The chemical problem at this site is to cover nonpolar side chains while satisfying the backbone groups and charged residues around them. The target, a DUF4357 domain-containing protein from Actinomycetes, presents a β-strand beside a hydrophobic stretch of helix, bordered by polar loops. The binder is a 65-residue miniprotein. All structures here are models, and the direction of every change in binding comes from computation, without experimental confirmation.

Target sequence: MTARTRGASIRIFLIDGTPQGLRLIERIGWTGCCLSFSRADYDRARQRAELKRSGVYVLVGADPDGVRPTRVYVGEGEEVRVRIDSHIREKDFWSSGFVLSTKDDSLNKAHIRYLEARLIAMARTARTAALDNGTNPDALGRLSEPETADMEAYLDEALILLPLLGVTAFEIYDEPEASAVMPVTKDDQAQIAGKRYLLRTQLTEAEGYSDARGFAVLAGALARKETKVMHPGYRRIREELVAEGVLADENDLQYRLSRTFIFDSPSSAASVLSGGSKNGRTEWRDERGRTIKDNEEATAASPA

Starting binder: SLYDAALAYRQAVAEFEELLREHPDPDDDLSVVVAATDADGNTYVVVAERRPGDAPVNVDIHLVQ

In silico complex, binder last:
Amino acid sequence: MTARTRGASIRIFLIDGTPQGLRLIERIGWTGCCLSFSRADYDRARQRAELKRSGVYVLVGADPDGVRPTRVYVGEGEEVRVRIDSHIREKDFWSSGFVLSTKDDSLNKAHIRYLEARLIAMARTARTAALDNGTNPDALGRLSEPETADMEAYLDEALILLPLLGVTAFEIYDEPEASAVMPVTKDDQAQIAGKRYLLRTQLTEAEGYSDARGFAVLAGALARKETKVMHPGYRRIREELVAEGVLADENDLQYRLSRTFIFDSPSSAASVLSGGSKNGRTEWRDERGRTIKDNEEATAASPA
Amino acid sequence: SLYDAALAYRQAVAEFEELLREHPDPDDDLSVVVAATDADGNTYVVVAERRPGDAPVNVDIHLVQ
Repeated sequence: MTARTRGASIRIFLIDGTPQGLRLIERIGWTGCCLSFSRADYDRARQRAELKRSGVYVLVGADPDGVRPTRVYVGEGEEVRVRIDSHIREKDFWSSGFVLSTKDDSLNKAHIRYLEARLIAMARTARTAALDNGTNPDALGRLSEPETADMEAYLDEALILLPLLGVTAFEIYDEPEASAVMPVTKDDQAQIAGKRYLLRTQLTEAEGYSDARGFAVLAGALARKETKVMHPGYRRIREELVAEGVLADENDLQYRLSRTFIFDSPSSAASVLSGGSKNGRTEWRDERGRTIKDNEEATAASPA
Repeated sequence: SLYDAALAYRQAVAEFEELLREHPDPDDDLSVVVAATDADGNTYVVVAERRPGDAPVNVDIHLVQ
């Protein structure tokens, strides 16, 4: 009956003035907010008030096992950045993070445990993404009936936002999704300001950078032609790049990357180039020989 | 559906990104409008804009019926 000329109204504040930077997402009439960030920008994201507050977070990346298009991890914390700091060190799959909080820091420990458990349950039911969580939180603290209603209302609003940001892990009905794994085709148009890393093995040689969209590898990189056992997701990416001519014949033993290409992660990049499964956080090294892991751990250890 | 809104959002962001590169002066008024209609007849209008002065850079998504 009622006409809805202004149904859902969502505002995405571009903190850095660009869609690829930090984003703060809000809805009129909703007390919550979502901070969206790339893994490459985590050092800036962790200085935001939203990461210093109580909240629930979702980490998203490509599924290296190839069972699903994406992999997600759901967590909670009374200071979210403390939890994500450890995930920088411990988890390689994710390239994007989404922090659900409130503007007035009103979520307590029981609230965030409830929201975490609900999101994990939704992801298990939807089966749209691979869930990185190892155990189910089945011992929820009891919320009062009014508190439960408040958290369900909060969650309903959050679930409107997440699909718009590309987080589809919590939806029950499947629609065809654009692959998030496929590369950006013109890295030369983006200014690459990330830290430079090198990969050098017997048959691989590459230069790469952290990028807000993933991990950029410069044209001219050498990749090994012979493949070993590797995760199906990385194998699929490699096969697509060969079919498209992005990995072009160089000689009997090597391909050459014909154009700069943005991989979802340093591990995806290292694995595709090497023809086997690699931990990119320990394989890529800067000019001083420090790994991505070393540099990320130094950043996470710095208090704001 | 929200799928259609997400596609419109991605298109608007891609176009807005190009405008931002071409117009680095923060006092330039920039706007992109993308609309999508889903199978049920719902129309989603995405407005990405930078206004001069202290106005924030925003992307707004509206359902129009």

In the starting model, the binder's third strand pairs with the target's strand: binder V57, V59 and I61 form backbone hydrogen bonds with target L14, I12 and I10, respectively. The binder's first helix lies alongside, reaching from target I160 to P19 and Q20. Each design is made from, and compared with, the best so far, called the incumbent.

## Design 1: R21K, D60E

With R21K and D60E, the design ranks far lower than the start. Binder R21, in the first helix, has no lasting contact with the target, whereas D60, in the third strand, forms a salt bridge with target R11. Glutamate keeps the charge but adds a methylene, which could misplace the carboxylate. The variant yields no reliable complex, however, so this is conjecture and neither mutation can be singled out. Both are discarded.

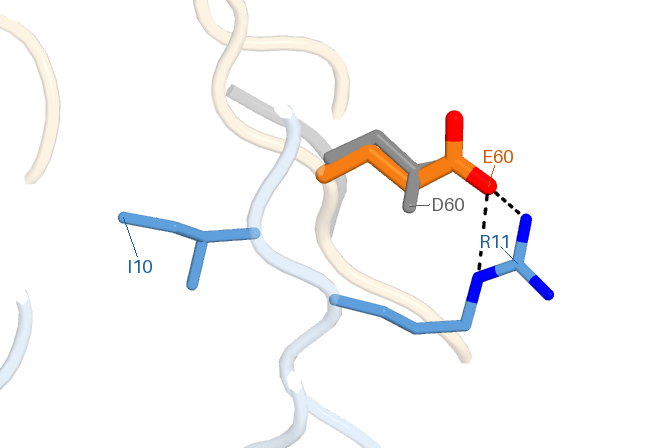
D60E is shown near target I10 and R11, with the old side chain gray, the new one orange and target residues blue. Only one of the repeated predictions is pictured each time, with dashes for its possible hydrogen bonds; the description keeps to bonds found in a majority of the models.

## Design 2: A6V, Q65L

The pair A6V and Q65L is computed to be unfavorable. In the incumbent, helical A6 only grazes target P163 and L164, and the terminal Q65 rests against target R4. Valine adds bulk toward a nonpolar surface, while leucine removes a polar amide beside an arginine. The variant cannot be placed with confidence, so contacts do not reveal which change matters. The starting design is retained.

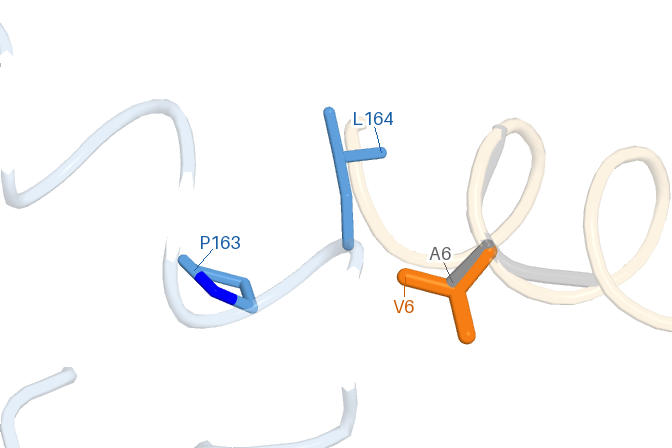
A6V is shown near target P163 and L164, with the variant laid onto the earlier design's pose.

## Design 3: Y3R, N58F

Introducing Y3R and N58F has a large positive predicted effect. Near the start of the binder helix, Y3 lies against target P176; R3 instead meets D174, in an acidic loop that plausibly suits a cation. On the third strand, N58 contacts target R11, and F58 extends that contact to F13. The binder also settles in a different position, and the gain cannot be divided between the mutations. Both are carried forward in the new incumbent.

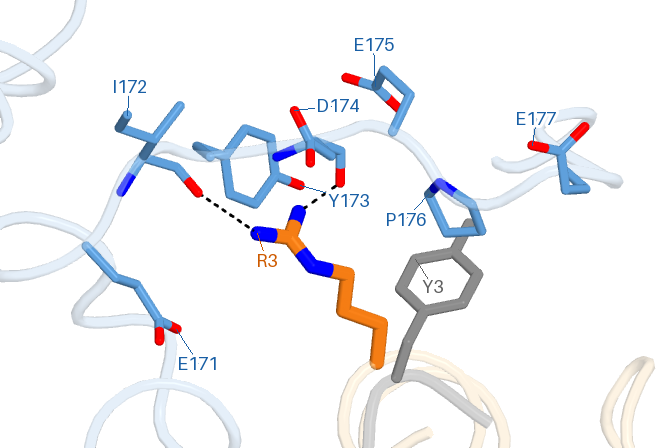
Y3R is shown beside target residues E171 to E177, including D174 and P176.

## Design 4: L2Y, V47E, F58V

The combination of L2Y, V47E and F58V underperforms in silico by a wide margin. Binder Y2 keeps the contact that L2 makes with target I160, and position 47, in the second strand, stays off the interface. V58 only brushes target R11 and I12, giving up the F13 contact of F58. The binder moves, and its E17 no longer rests against target Q20. Reduced coverage of the strand may contribute, as may a charge at 47 that disturbs the binder's own fold. None of the mutations is kept.

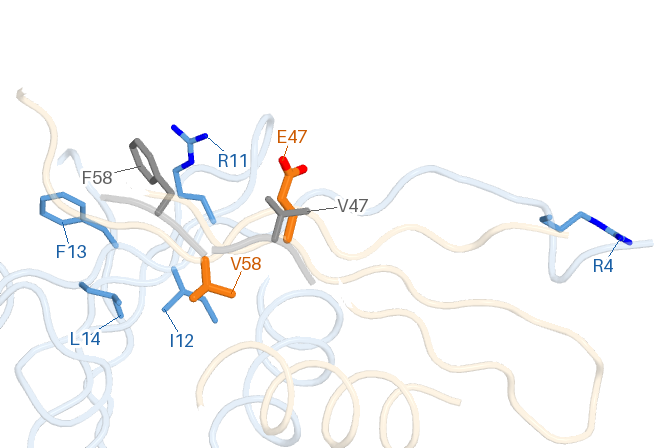
F58V and V47E are shown with target R4 and the strand from R11 to L14.

## Design 5: A5I, L7F, F58K

A strongly negative effect is predicted for A5I, L7F and F58K together. In the incumbent's helix, A5 makes glancing contact with target L164 and L7 has no persistent partner, while F58 covers target R11 and F13. Lysine at 58 would put a positive charge beside R11, so repulsion is a reasonable suspicion. No dependable model of the complex emerges to support it or to clear the helix mutations. Design 3 remains the incumbent.

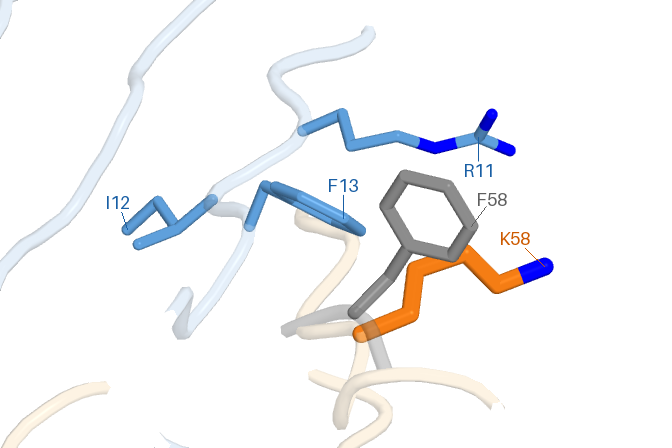
F58K is shown with target R11, I12 and F13.

## Design 6: L2I, R3V

With L2I and R3V, the design ranks about level with the incumbent. Binder I2 preserves the leucine's nonpolar contact with target I160. The binder repositions, and V3 meets target H231 where R3 meets D174. Arginine at 3 therefore appears replaceable in this background, perhaps because the new placement compensates. Neither mutation is adopted.

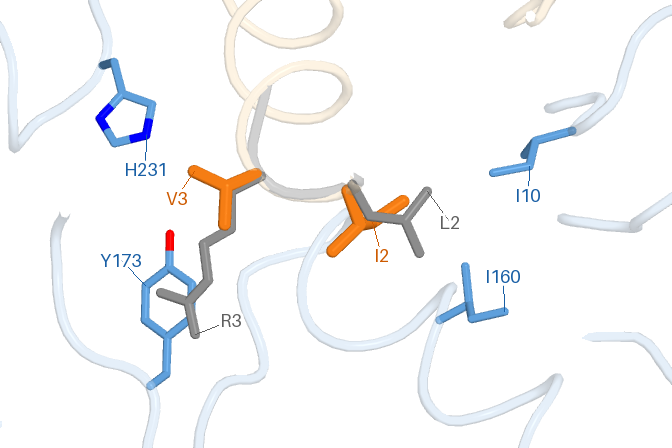
R3V and L2I are shown with target I10, I160, Y173 and H231, with the old binder laid onto the new pose.

## Design 7: A5M, A6V, F58N

The set A5M, A6V and F58N outperforms the incumbent in silico. Binder A5 scarcely reaches target L164, but the longer, flexible M5 lies against both L164 and I10. V6 adds target P163 to the L164 contact of A6, and binder I61 gains contact with target I12. The restored N58 keeps target R11 and lets go of F13.

Fuller burial of the nonpolar surface between the target's strand and helix is the likely explanation, although no mutation is isolated. The result also shows that phenylalanine at 58 is dispensable here, and that A6V, part of the unfavorable design 2, is acceptable in this setting. All three changes pass into the new incumbent.

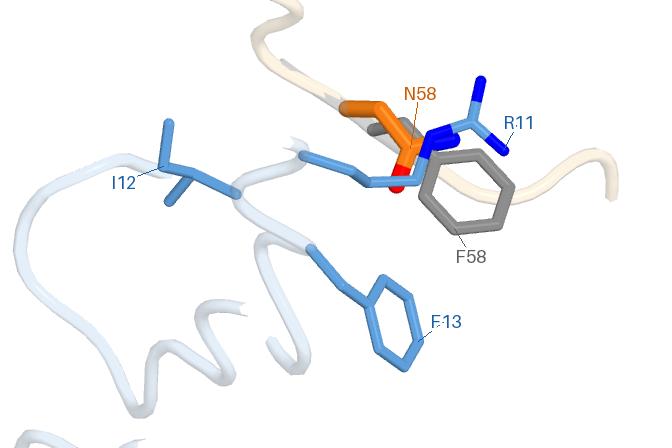
F58N is shown beside target R11, I12 and F13.

## Design 8: N42T, L63I, V64R

Adding N42T, L63I and V64R is computed to be favorable. Binder position 42, in the second strand, is away from the target before and after. At the end of the third strand, L63 and V64 make only marginal contact with target T5. I63 now lies against target S9 and forms a hydrogen bond to it through its own backbone, while R64 rests on T5. Isoleucine is β-branched and favors an extended backbone, which may help secure this end of the strand. The three mutations are carried forward together, and this design becomes the incumbent.

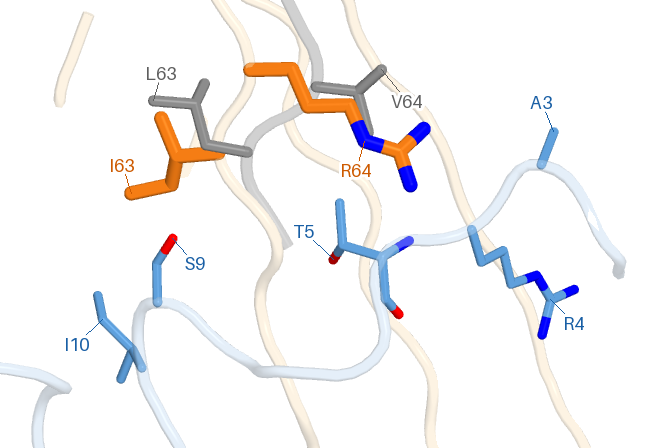
L63I and V64R are shown with target A3, R4, T5, S9 and I10.

## Design 9: V33P, H62Y, R64L

The predicted effect of V33P, H62Y and R64L is roughly neutral. Binder position 33, in the first strand, remains outside the interface. H62 hydrogen-bonds to the backbone of target G7 and contacts A8; Y62 lies against both but lacks the bond. L64 leaves target T5, and binder R3 loses its hydrogen bond to the backbone of target D174, while binder V59 gains contact with target I12. Either these peripheral interactions matter little or the gains offset the losses. The incumbent is unchanged.

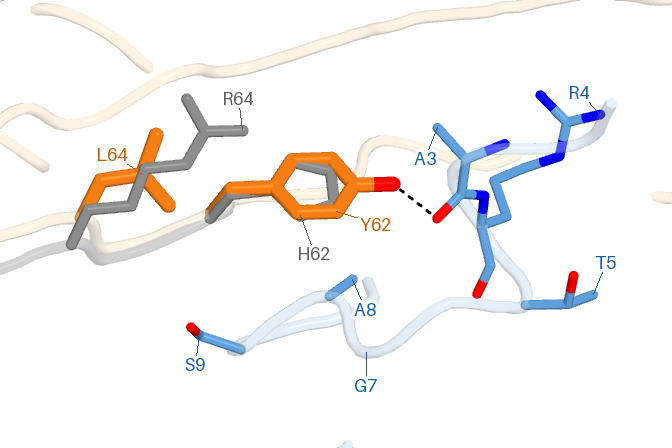
H62Y and R64L are shown with target residues including T5, G7, A8 and S9.

## Design 10: R3K, Y9R, V33T

The design bearing R3K, Y9R and V33T ranks much lower. In the incumbent, R3 bonds to the backbone of target D174, and V33 has no stable target partner. Helical Y9 does two jobs, covering target I12 and L164 and hydrogen-bonding to R23. Arginine there would bring a charge onto nonpolar surface and next to another cation. Y9R is thus the leading suspect, but the variant gives no trustworthy binding mode in which to check this. The mutations are dropped.

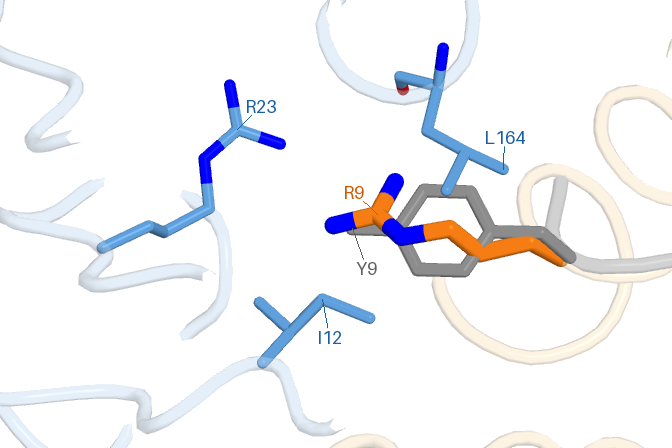
Y9R is shown near target I12, R23 and L164, with the variant laid onto the earlier design's pose.

## Design 11: M5Y, V6A, L20R

Together, M5Y, V6A and L20R are computed to be highly unfavorable. All lie in the binder helix. Y5 stays against target L164 and bonds to its backbone, but loses the I10 contact of M5. V6 touches target P163, L164 and Y173, whereas A6 meets A180. R20 trades the leucine's contact with target T18 for a hydrogen bond to the G17 backbone.

The binder is displaced: its Y9 leaves target I12 and L164, and its R3 loses the bond to D174. Binder H62 gains a hydrogen bond to target S9, and binder I63 pairs with the backbone of target A8 and reaches L164. These additions apparently fail to offset the disrupted hydrophobic center, and design 8 stays in place.

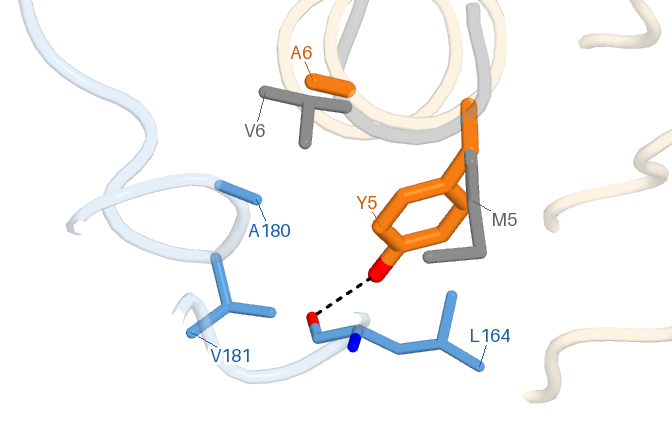
M5Y and V6A are shown with target L164, A180 and V181, with the old binder laid onto the new pose.

## Design 12: L2I, E17L, P56E

In silico, L2I, E17L and P56E underperform the incumbent. Binder I2 keeps target P163 but loses I160, although it holds I160 in design 6. L17 still lies against target P19 but cannot make the glutamate's hydrogen bond to Q20. In the loop before the third strand, P56 contacts target F13, while E56 meets I15 instead. Binder Y9, F16 and L20 also lose interactions with target R23, L14 and T18, respectively, suggesting a general loosening along the helix. None of these mutations is retained.

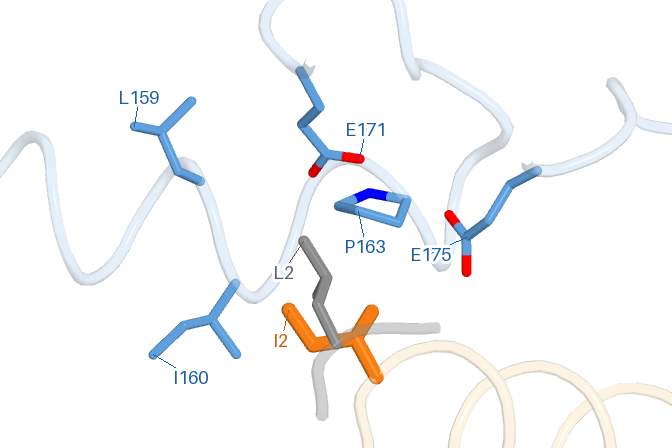
L2I is shown with target residues including L159, I160 and P163.

## Design 13: M5L, V13F, R64D

For M5L, V13F and R64D, the predicted effect is sharply negative. Binder L5 keeps target L164 but does not reach I10. On the same helix, F13 adds target L14 and R23 to the P19 contact of V13. D64 retains only a trace of the arginine's contact with target T5. Binder L20 moves from target T18 to P19, and binder I61 loses target I12.

The larger ring may wedge the helix away while the shorter leucine leaves space unfilled. Loss of the T5 contact alone is a less likely cause, since design 9 tolerates it, though the new negative charge could matter. The incumbent stands.

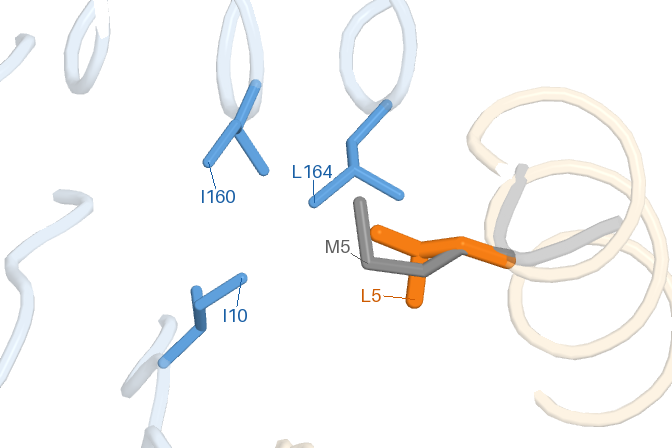
M5L is shown with target I10, I160 and L164.

## Design 14: D25T, V33T

With D25T and V33T, the computed ranking is essentially unchanged. Neither binder position, 25 in a loop or 33 in the first strand, engages the target consistently before or after, although binder V59 gains contact with target I12. This tolerance suggests that V33T is not the main liability in design 10. Neither mutation is taken up.

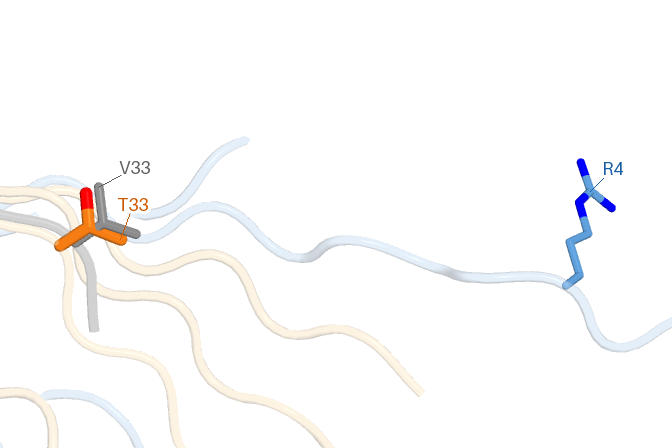
V33T is shown with target R4.

## The resulting binder

Design 8 is the best overall. It ranks far higher than the start and has a confidently predicted interface, carrying Y3R, A5M, A6V, N42T, L63I and V64R.

Final binder: SLRDMVLAYRQAVAEFEELLREHPDPDDDLSVVVAATDADGTTYVVVAERRPGDAPVNVDIHIRQ

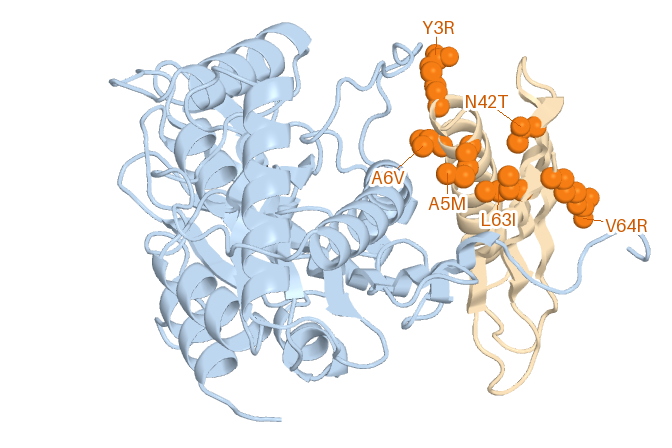
The final complex is shown with the target pale blue, the binder pale orange and side chains that differ from the start as orange spheres.

## What the predictions favor

The models favor a binder strand that pairs with the target from S9 to L14, using V57, V59 and I61 and continuing through I63. Beside it, the binder helix should supply fitted nonpolar side chains: leucine at 2 for target I160 and P163, methionine at 5 spanning I10 and L164, and valine at 6 for P163, L164 and Y173. Binder Y9 provides both a ring against target I12 and L164 and a hydroxyl for R23, while binder V13 and F16 cover target P19 and L14.

Polar groups complete the rim, with binder D60 paired to target R11, binder R10 to target E175, and binder E17 to target Q20. Binder position 58 accommodates asparagine or phenylalanine, and positions 3, 25, 33, 62 and 64 accept some substitutions.

The predictions argue against cations at binder 9 or 58, near target arginines, and against aromatic bulk at 5 or 13. They also discourage giving up the contact between binder 5 and target I10, or the polar group at binder 17, and even lengthening D60 warrants caution. These preferences are inferred from mutations made in combination, and each remains a prediction.